Designing an antibody Fv against TsuB

The target is the putative sulfur carrier protein TsuB: MVIKKLDVVTQVCPFPLIEAKAALAEMVSGDELVIEFDCTQATEAIPQWAAEEGHAITDYQQIGDAAWSITVQKA

The starting binder, with VH and VL each numbered sequentially: VH: QITLKESGPTLVKPTQTLTLTCTFSGFSLSDSSTAVSWIRQPPGKALEWLASINSKDYKLYNPSLKSRLTVTKDTSKNQVVLTMTNMDPVDTATYYCARNPQAYFAYWGQGTLVTVSS VL: DIQMTQSPSSLSTSVGDRVTITCRASQDIFKYLAWYQQKPGKAPKLLIYDASNLLSGVASRFSGSGSGTDFTFTISSLQPEDVATYFCQQGWGESPTFGQGTKLEIK

This is the structural model for those sequences.
Amino acid sequence: MVIKKLDVVTQVCPFPLIEAKAALAEMVSGDELVIEFDCTQATEAIPQWAAEEGHAITDYQQIGDAAWSITVQKA
Amino acid sequence: QITLKESGPTLVKPTQTLTLTCTFSGFSLSDSSTAVSWIRQPPGKALEWLASINSKDYKLYNPSLKSRLTVTKDTSKNQVVLTMTNMDPVDTATYYCARNPQAYFAYWGQGTLVTVSS
Amino acid sequence: DIQMTQSPSSLSTSVGDRVTITCRASQDIFKYLAWYQQKPGKAPKLLIYDASNLLSGVASRFSGSGSGTDFTFTISSLQPEDVATYFCQQGWGESPTFGQGTKLEIK
């Protein structure tokens, strides 16, 4: 099991989601991707994408006034 | 002051490749908060988004046109270039470049009308 | 692909009247909708983002509301300079899409 960090703070929507998809595509089942972002739409878009693909969200927290961290575990 | 300007041919023949350049000032594609997009509007019709490119060279394309589109950037020149292959008269439109700080287009160029005819 | 449907397609009313334009999305787009004004021969001008947030420098007579699939754009008191075509745009999906537009005229 590998844990990878993806820091996409400052990137405009929808690019945090696009980078998360690209990063997870390079990973194997059971690996975790930690995504840090400040695009507000990604607070809703990342969970929806994970649910649609069957990935688990194993952590979700606010890390600043307008910044979040979501951990996605590849199905 | 943020400005964008489209340049390129105004008349293209069917089957030819269109190349448009967006030259901008007041921001840089080295800034991670920056993305530039291409949007077109056929005369009297709705706007249609074509492509976007961000500071990290991630690209998005309209799925219905993806096989015909390429977007590239030259950060040192403050330019973004759109290439669209196999032009057809239905592609006649005003082509805009725009800067999108979020998912919305707050800054637009003046647009350039491209006519595709034999 | 998220389809945006505007109503009405055109509207003719009097100076001082309240104008209401609606936009419906083919799926839930949460609050991620923008409204634009476009005058002939000009690029669109962004007025409202995230359904209800007025851009700086936009007149306070313009407003927006809604979430999910149903959205409303309002001009509280129509002015002569508001003659234009108005478009909604969804900013939720990876592929932004626009409504067909509403042409607004004065009687």
């Amino acid at each position: 099991m590998v844990i990878k960090k993806l820091d996409v703070v400052t990137q405009v929507c929808p690019f945090p989601l696009i980078e998360a998809k690209a990063a997870l595509a390079e990973m194997v089942s059971g690996d975790e991707l930690v995504i840090e972002f400040d695009c507000t739409q990604a607070t809703e878009a990342i969970p929806q994408w994970a649910a649609e693909e069957g990935h688990a969200i194993t952590d979700y927290q606010q890390i600043g006034d307008a910044a979040w961290s979501i951990t996605v575990q590849k199905a | 002051q943020i400005t964008l300007k489209e340049s390129g041919p105004t008349l293209v023949k069917p089957t030819q490749t269109l190349t448009l350049t967006c030259t901008f000032s007041g921001f840089s594609l080295s800034d991670s908060s920056t993305a530039v997009s291409w949007i077109r509007q056929p005369p009297g019709k709705a706007l249609e988004w074509l492509a976007s490119i961000n500071s990290k060279d991630y690209k998005l394309y309209n799925p219905s046109l993806k096989s015909r589109l390429t977007v590239t950037k030259d950060t040192s020149k403050n330019q973004v270039v759109l290439t669209m292959t196999n032009m057809d008269p239905v592609d006649t439109a005003t082509y805009y470049c725009a800067r999108n700080p979020q998912a919305y287009f707050a800054y637009w160029g003046q647009g350039t009308l491209v006519t595709v005819s034999s | 692909d998220i389809q945006m449907t505007q109503s009405p397609s055109s509207l003719s009313t009097s100076v001082g009247d309240r104008v209401t334009i609606t936009c419906r999305a083919s799926q839930d787009i949460f609050k991620y909708l923008a409204w634009y004004q476009q005058k002939p021969g000009k690029a669109p001008k962004l007025l409202i983002y995230d359904a209800s947030n007025l851009l700086s420098g936009v007149a306070s007579r313009f407003s927006g509301s809604g979430s999910g699939t149903d959205f409303t754009f309002t001009i509280s008191s129509l002015q002569p300079e508001d003659v234009a075509t108005y478009f909604c745009q969804q900013g939720w999906g990876e592929s932004p899409t626009f409504g067909q537009g509403t042409k607004l005229e004065i009687k």

Every structure and outcome here is predicted, and none rests on a binding measurement.

1. What comes of tyrosine in place of VH Ser33 and histidine in place of VL Tyr32? Ser33 grazes target Thr10 and Val12, while Tyr32 lies against target Gln41 and Glu44, hydrogen-bonding to the latter. In silico, the variant ties with the starting design, which remains the parent. The new tyrosine hydrogen-bonds to target Thr10 and Asp38, and histidine keeps the Glu44 bond. VH Ser32 loses its bond to Thr10, perhaps cancelling the gains.

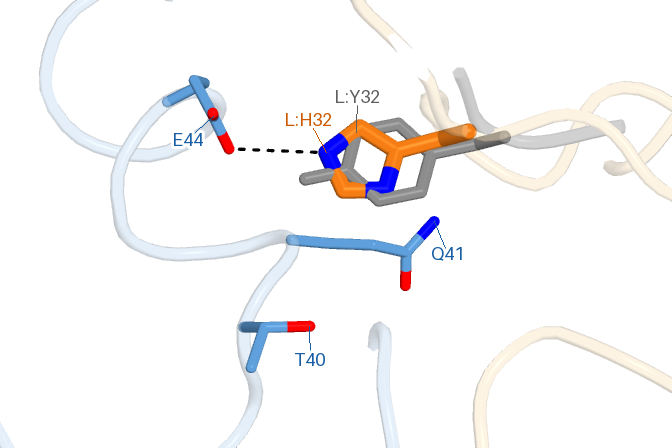
Histidine in place of VL Tyr32, with the old side chain gray, the new one orange, and target Thr40, Gln41 and Glu44 blue. These views use one predicted model apiece and draw its polar contacts as dashes; the text counts only contacts that most of the models share.

2. How do glutamate in place of VH Ser32 and valine in place of VH Ser33 fare? Ser32 hydrogen-bonds to target Thr10, which Ser33 only brushes. The variant underperforms the parent in silico. No reliable complex emerges, though disruption of the Thr10 bond is a plausible cause.

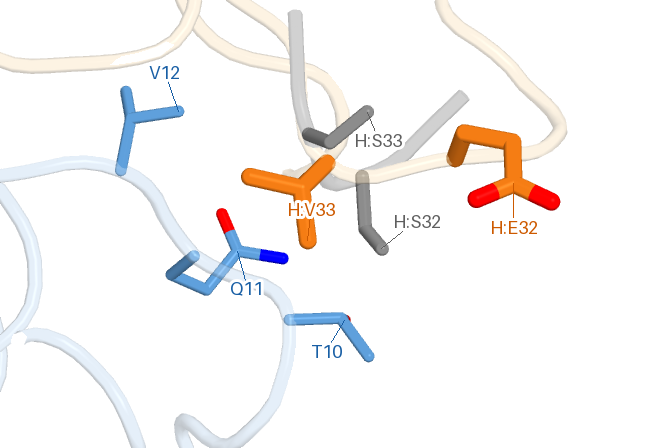
Glutamate and valine in place of VH Ser32 and Ser33, with target Thr10, Gln11 and Val12.

3. What about aspartate in place of VH Ser33 and serine in place of VH Asn54? Ser33 skims target Thr10 and Val12, and Asn54 rests on target Phe15. The predicted result is a draw. Aspartate meets Thr10 and serine still reaches Phe15, suggesting that another small polar residue can serve at VH 54.

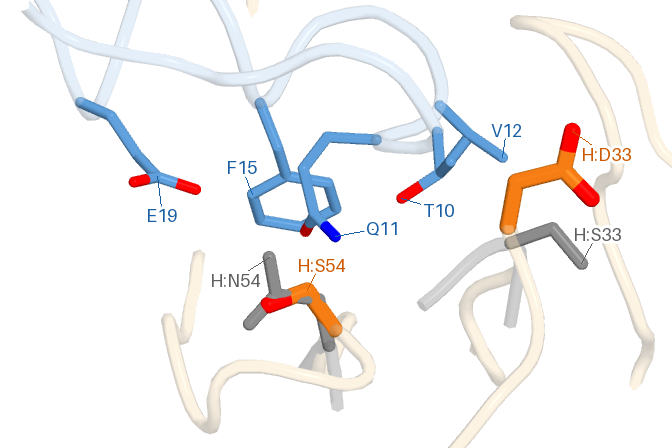
Aspartate and serine in place of VH Ser33 and Asn54, with target Thr10 and Phe15.

4. What follows from leucine in place of VH Ser32 and aspartate in place of VL Trp92? The serine bonds to target Thr10, and the tryptophan covers target Glu44 and Ala45. In silico this pair underperforms, and its placement is uncertain. Leucine lacks a hydroxyl, and aspartate may be repelled by Glu44, so either could be responsible.

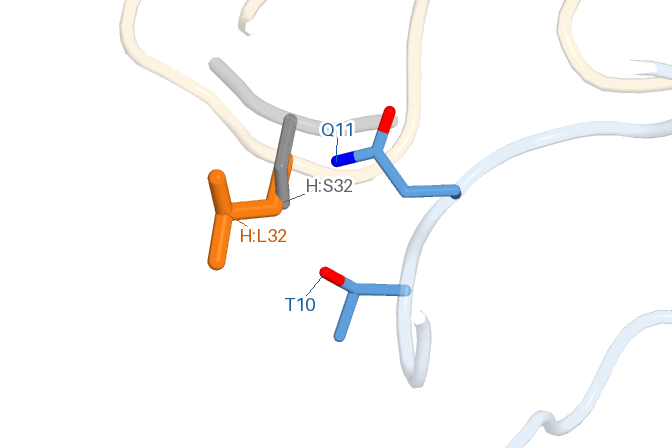
Leucine in place of VH Ser32, with target Thr10 and Gln11.

5. What do isoleucine in place of VH Asn54 and valine in place of VH Gln102 do? Asn54 contacts target Phe15, while Gln102 grazes target Val12 and Cys13. The variant underperforms badly in silico. There is no dependable structure, but both swaps remove amides that may suit the polar groups around this target loop.

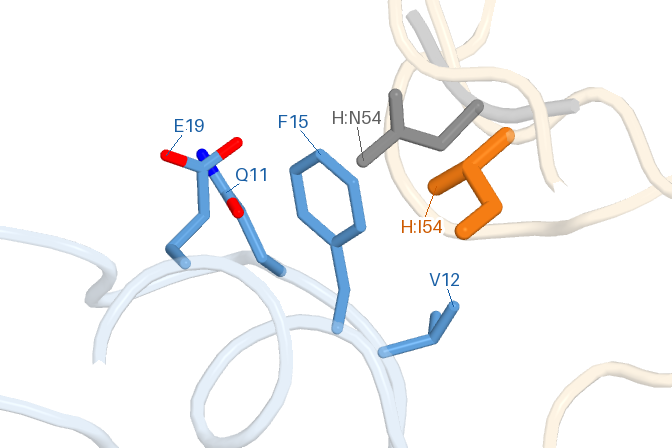
Isoleucine in place of VH Asn54, with target Gln11, Val12, Phe15 and Glu19.

6. And methionine in place of VH Ser33 with phenylalanine in place of VH Asn54? Ser33 brushes target Thr10 and Val12, and Asn54 adjoins target Phe15. The combination underperforms in silico, leaving its contacts unresolved. Since VH 33 has already accepted tyrosine, crowding at VH 54 seems the likelier cause.

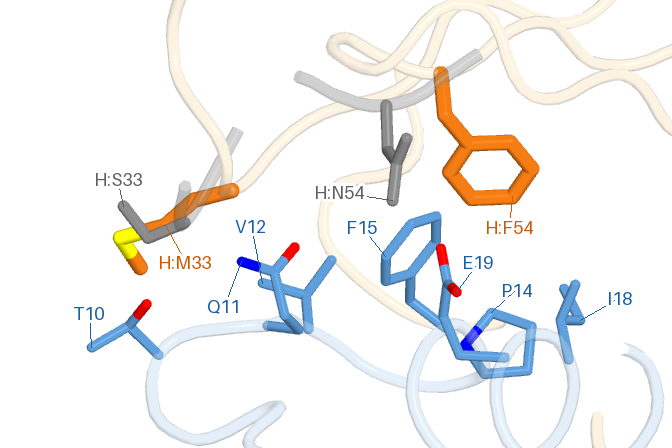
Methionine and phenylalanine in place of VH Ser33 and Asn54, with target Thr10, Val12 and Phe15.

7. What happens with isoleucine in place of VH Tyr104 and serine in place of VL Tyr32? Tyr104 just reaches target Gln41, whereas Tyr32 engages both Gln41 and Glu44. In silico the variant underperforms and cannot be placed with confidence. Removing two rings may leave this target helix poorly supported.

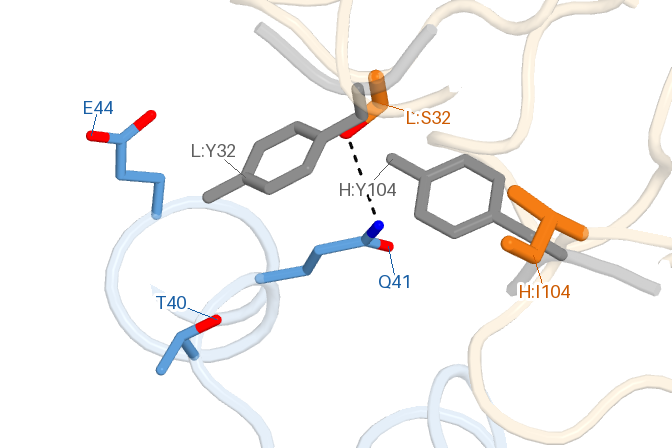
Isoleucine and serine in place of VH Tyr104 and VL Tyr32, with target Thr40, Gln41 and Glu44.

8. How do glutamine in place of VH Asn100 and arginine in place of VL Phe30 fare? Asn100 skims target Val12 and Cys13, and Phe30 leans on target Glu44. This variant outperforms the parent in silico and replaces it. The longer glutamine hydrogen-bonds to the Cys13 backbone, while arginine forms a salt bridge with Glu44 and a hydrogen bond with target Gln48. Added reach and complementary charge may both contribute.

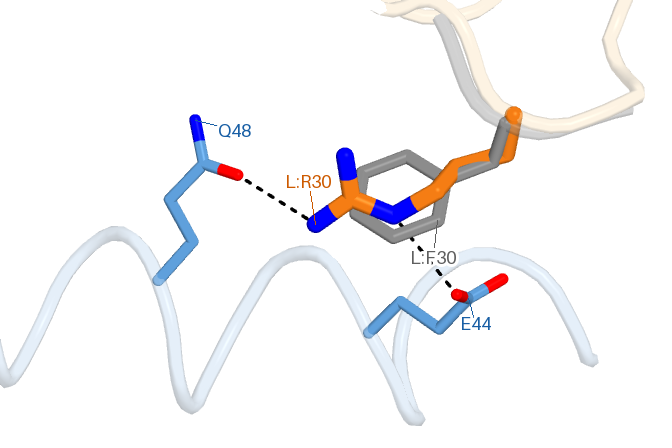
Arginine in place of VL Phe30, with target Glu44 and Gln48.

9. What about arginine in place of VH Ser33 and phenylalanine in place of VL Tyr32? Ser33 grazes target Thr10; Tyr32 contacts target Gln41 and bonds to Glu44. The variant is level with the parent in silico and is not kept. Arginine forms a salt bridge with target Asp38, while phenylalanine lies against target Thr40 and Gln41 without the Glu44 bond. The effects may offset each other, or both be small.

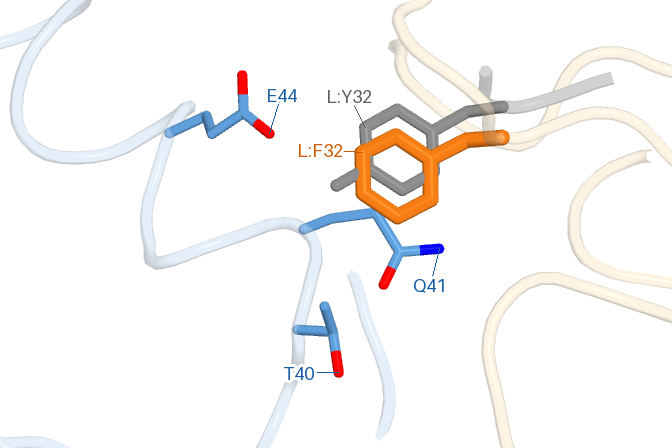
Phenylalanine in place of VL Tyr32, with target Thr40, Gln41 and Glu44.

10. What comes of valine in place of VH Thr34 and tryptophan in place of VH Gln100? Thr34 brushes target Val12, and Gln100 bonds to the backbone of target Cys13. Little changes in silico, so the parent stays. Valine makes no lasting contact, while tryptophan keeps the backbone bond and meets target Pro14. That bond may matter more than extra bulk.

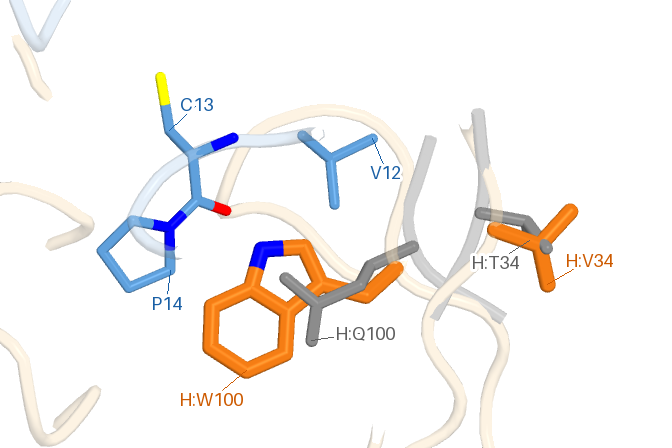
Valine and tryptophan in place of VH Thr34 and Gln100, with target Val12, Cys13 and Pro14.

11. What does glycine in place of both VH Ser52 and VH Asn54 do? Both residues touch target Phe15, and Asn54 also bonds to target Gln11 in this parent. The double swap underperforms in silico. The glycines scarcely reach Phe15 and the Gln11 bond is gone, losses that probably outweigh a new contact between VH Tyr58 and target Ile18.

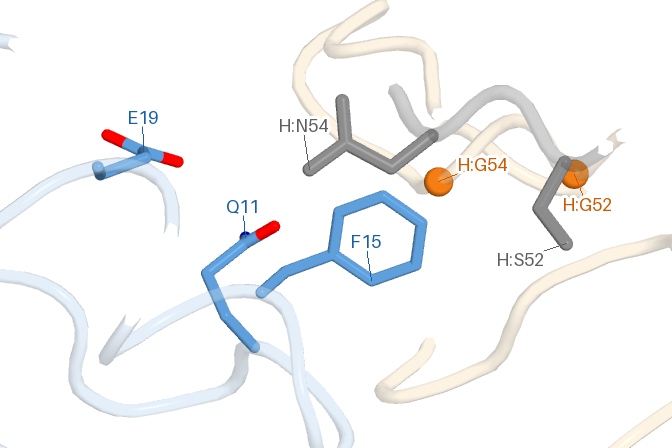
Glycines in place of VH Ser52 and Asn54, with target Gln11, Phe15 and Glu19.

12. And threonine in place of VH Ser32 with leucine in place of VH Thr34? Ser32 bonds to target Thr10, and Thr34 skims target Val12. The prediction is a tie, and neither swap is kept. Leucine finds no steady partner, while threonine preserves the Thr10 bond, consistent with a preference for a small hydroxyl side chain.

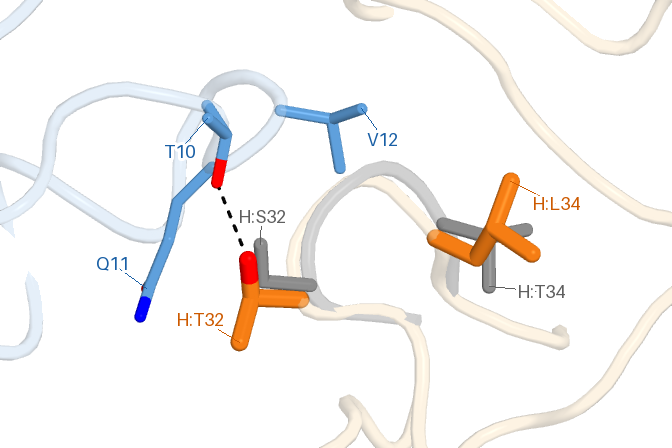
Threonine and leucine in place of VH Ser32 and Thr34, with target Thr10, Gln11 and Val12.

13. What follows from valine in place of VH Thr34 and glutamine in place of VH Ala103? Thr34 grazes target Val12, as Ala103 does target Cys13 and Gln41. Outperforming in silico, the variant becomes the parent. Glutamine settles against Cys13 while valine has no stable target contact, so glutamine is the likelier contributor, though it is not tested alone.

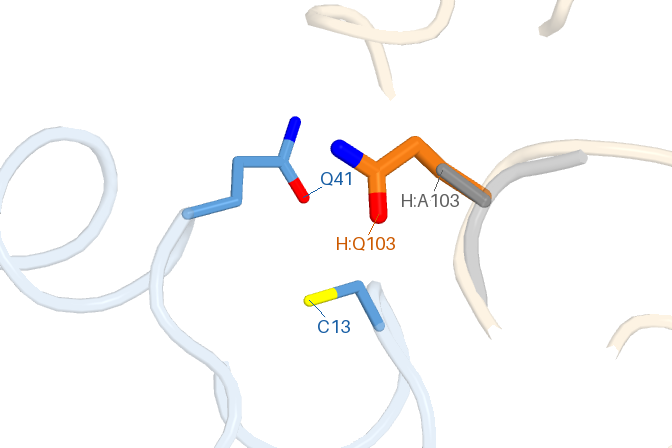
Glutamine in place of VH Ala103, with target Cys13 and Gln41.

14. What about isoleucine in place of VH Leu60 and leucine in place of VH Pro101? Leu60 sits against target Pro14, Phe15 and Ile18, and Pro101 brushes target Val12. The variant outperforms by a wide margin in silico and is the new parent. The swapped residues' own contacts do not explain this: isoleucine keeps the same partners, and leucine has no steady one. Elsewhere, VH Gln102 now meets Val12 and bonds to the target Cys13 backbone, VH Ser52 contacts Phe15, and VL Gly91 loses a backbone bond to target Gln41. Removing proline may let CDR-H3 settle differently.

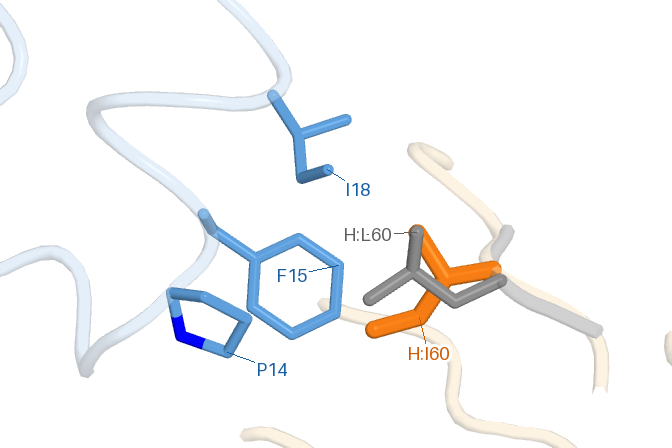
Isoleucine in place of VH Leu60, with target Pro14, Phe15 and Ile18.

15. How do phenylalanine in place of VH Asn54 and threonine in place of VL Tyr32 fare? Asn54 now bonds to target Gln11 and Glu19 while touching Phe15, and Tyr32 engages target Gln41 and Glu44. In silico the pair underperforms heavily, with no trustworthy arrangement. Lost hydrogen bonds, crowding at VH 54 and the missing VL ring could all play a part.

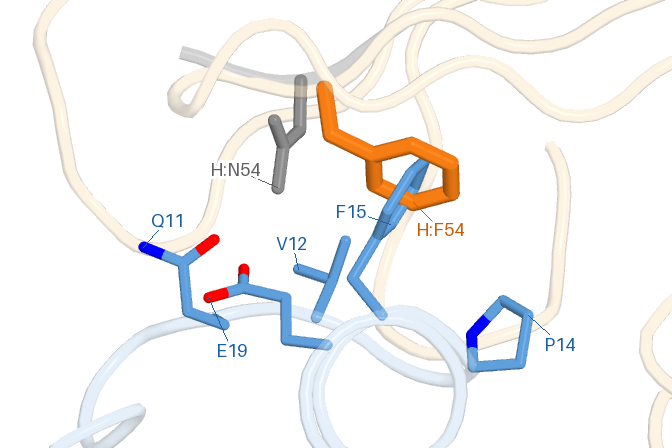
Phenylalanine in place of VH Asn54, overlaid on the parent's pose, with target Gln11, Phe15 and Glu19.

16. What happens with tyrosine in place of VH Ser52 and phenylalanine in place of VL Tyr32? Ser52 touches target Phe15, and Tyr32 contacts target Gln41 and bonds to Glu44. The variant greatly underperforms in silico. Both new rings keep those neighbors, but the Glu44 bond disappears. Despite some gains elsewhere, VH Lys56 loses its salt bridge to target Glu19, and VH Ala35 and Gln102 lose their packing with target Phe15 and Val12, respectively. Since the phenylalanine is tolerated in variant 9, bulk at VH 52 is the likelier cause.

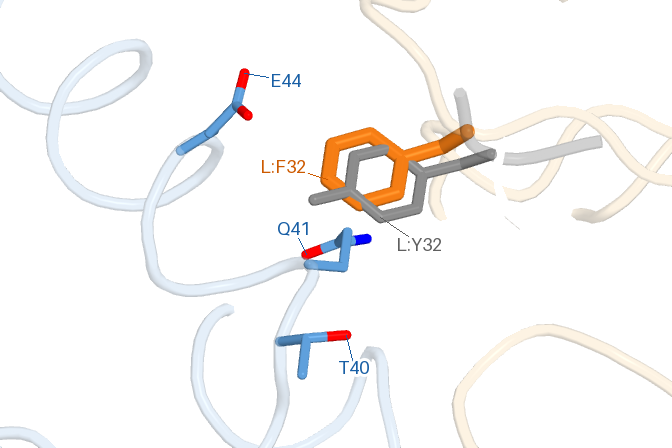
Phenylalanine in place of VL Tyr32, with target Thr40, Gln41 and Glu44.

The best design is variant 14, which far outperforms the start in silico and has a confidently predicted interface. It carries VH Val34, Ile60, Gln100, Leu101 and Gln103, plus VL Arg30: VH: QITLKESGPTLVKPTQTLTLTCTFSGFSLSDSSVAVSWIRQPPGKALEWLASINSKDYKIYNPSLKSRLTVTKDTSKNQVVLTMTNMDPVDTATYYCARQLQQYFAYWGQGTLVTVSS VL: DIQMTQSPSSLSTSVGDRVTITCRASQDIRKYLAWYQQKPGKAPKLLIYDASNLLSGVASRFSGSGSGTDFTFTISSLQPEDVATYFCQQGWGESPTFGQGTKLEIK

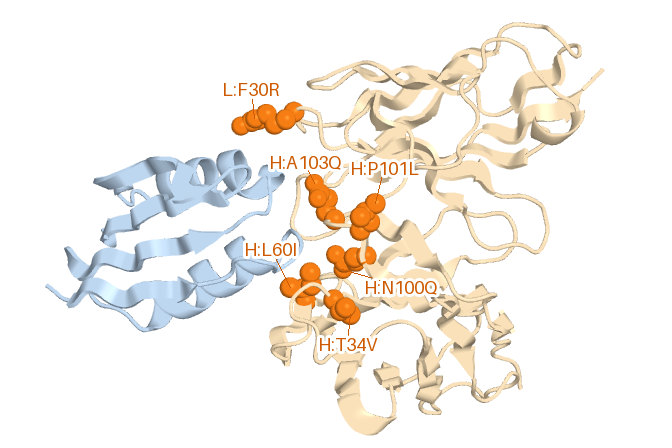
The final complex, with the target pale blue, the binder pale orange and side chains that differ from the start as orange spheres.

What does TsuB want from a binder? Around target Phe15, the predictions favor small polar side chains at VH 52 and 54, backed by VH Tyr58 and an aliphatic residue at VH 60. They favor a small hydroxyl at VH 32 for target Thr10, and donors at VH 100 and 102 long enough to reach the target Cys13 backbone, with VH Leu101 and Gln103 alongside. Along the target helix from Gln41 to Gln48, they favor rings at VL 32 and 92, and arginine at VL 30 opposite Glu44. VH Lys56 and VL Glu94 complement target Glu19 and Lys21, while VH 33 and 34 appear permissive. With the caution that every swap comes paired, the predictions argue against glycine or bulky residues at VH 52 and 54, losing the VH 32 hydroxyl, and trading those VL rings for small side chains.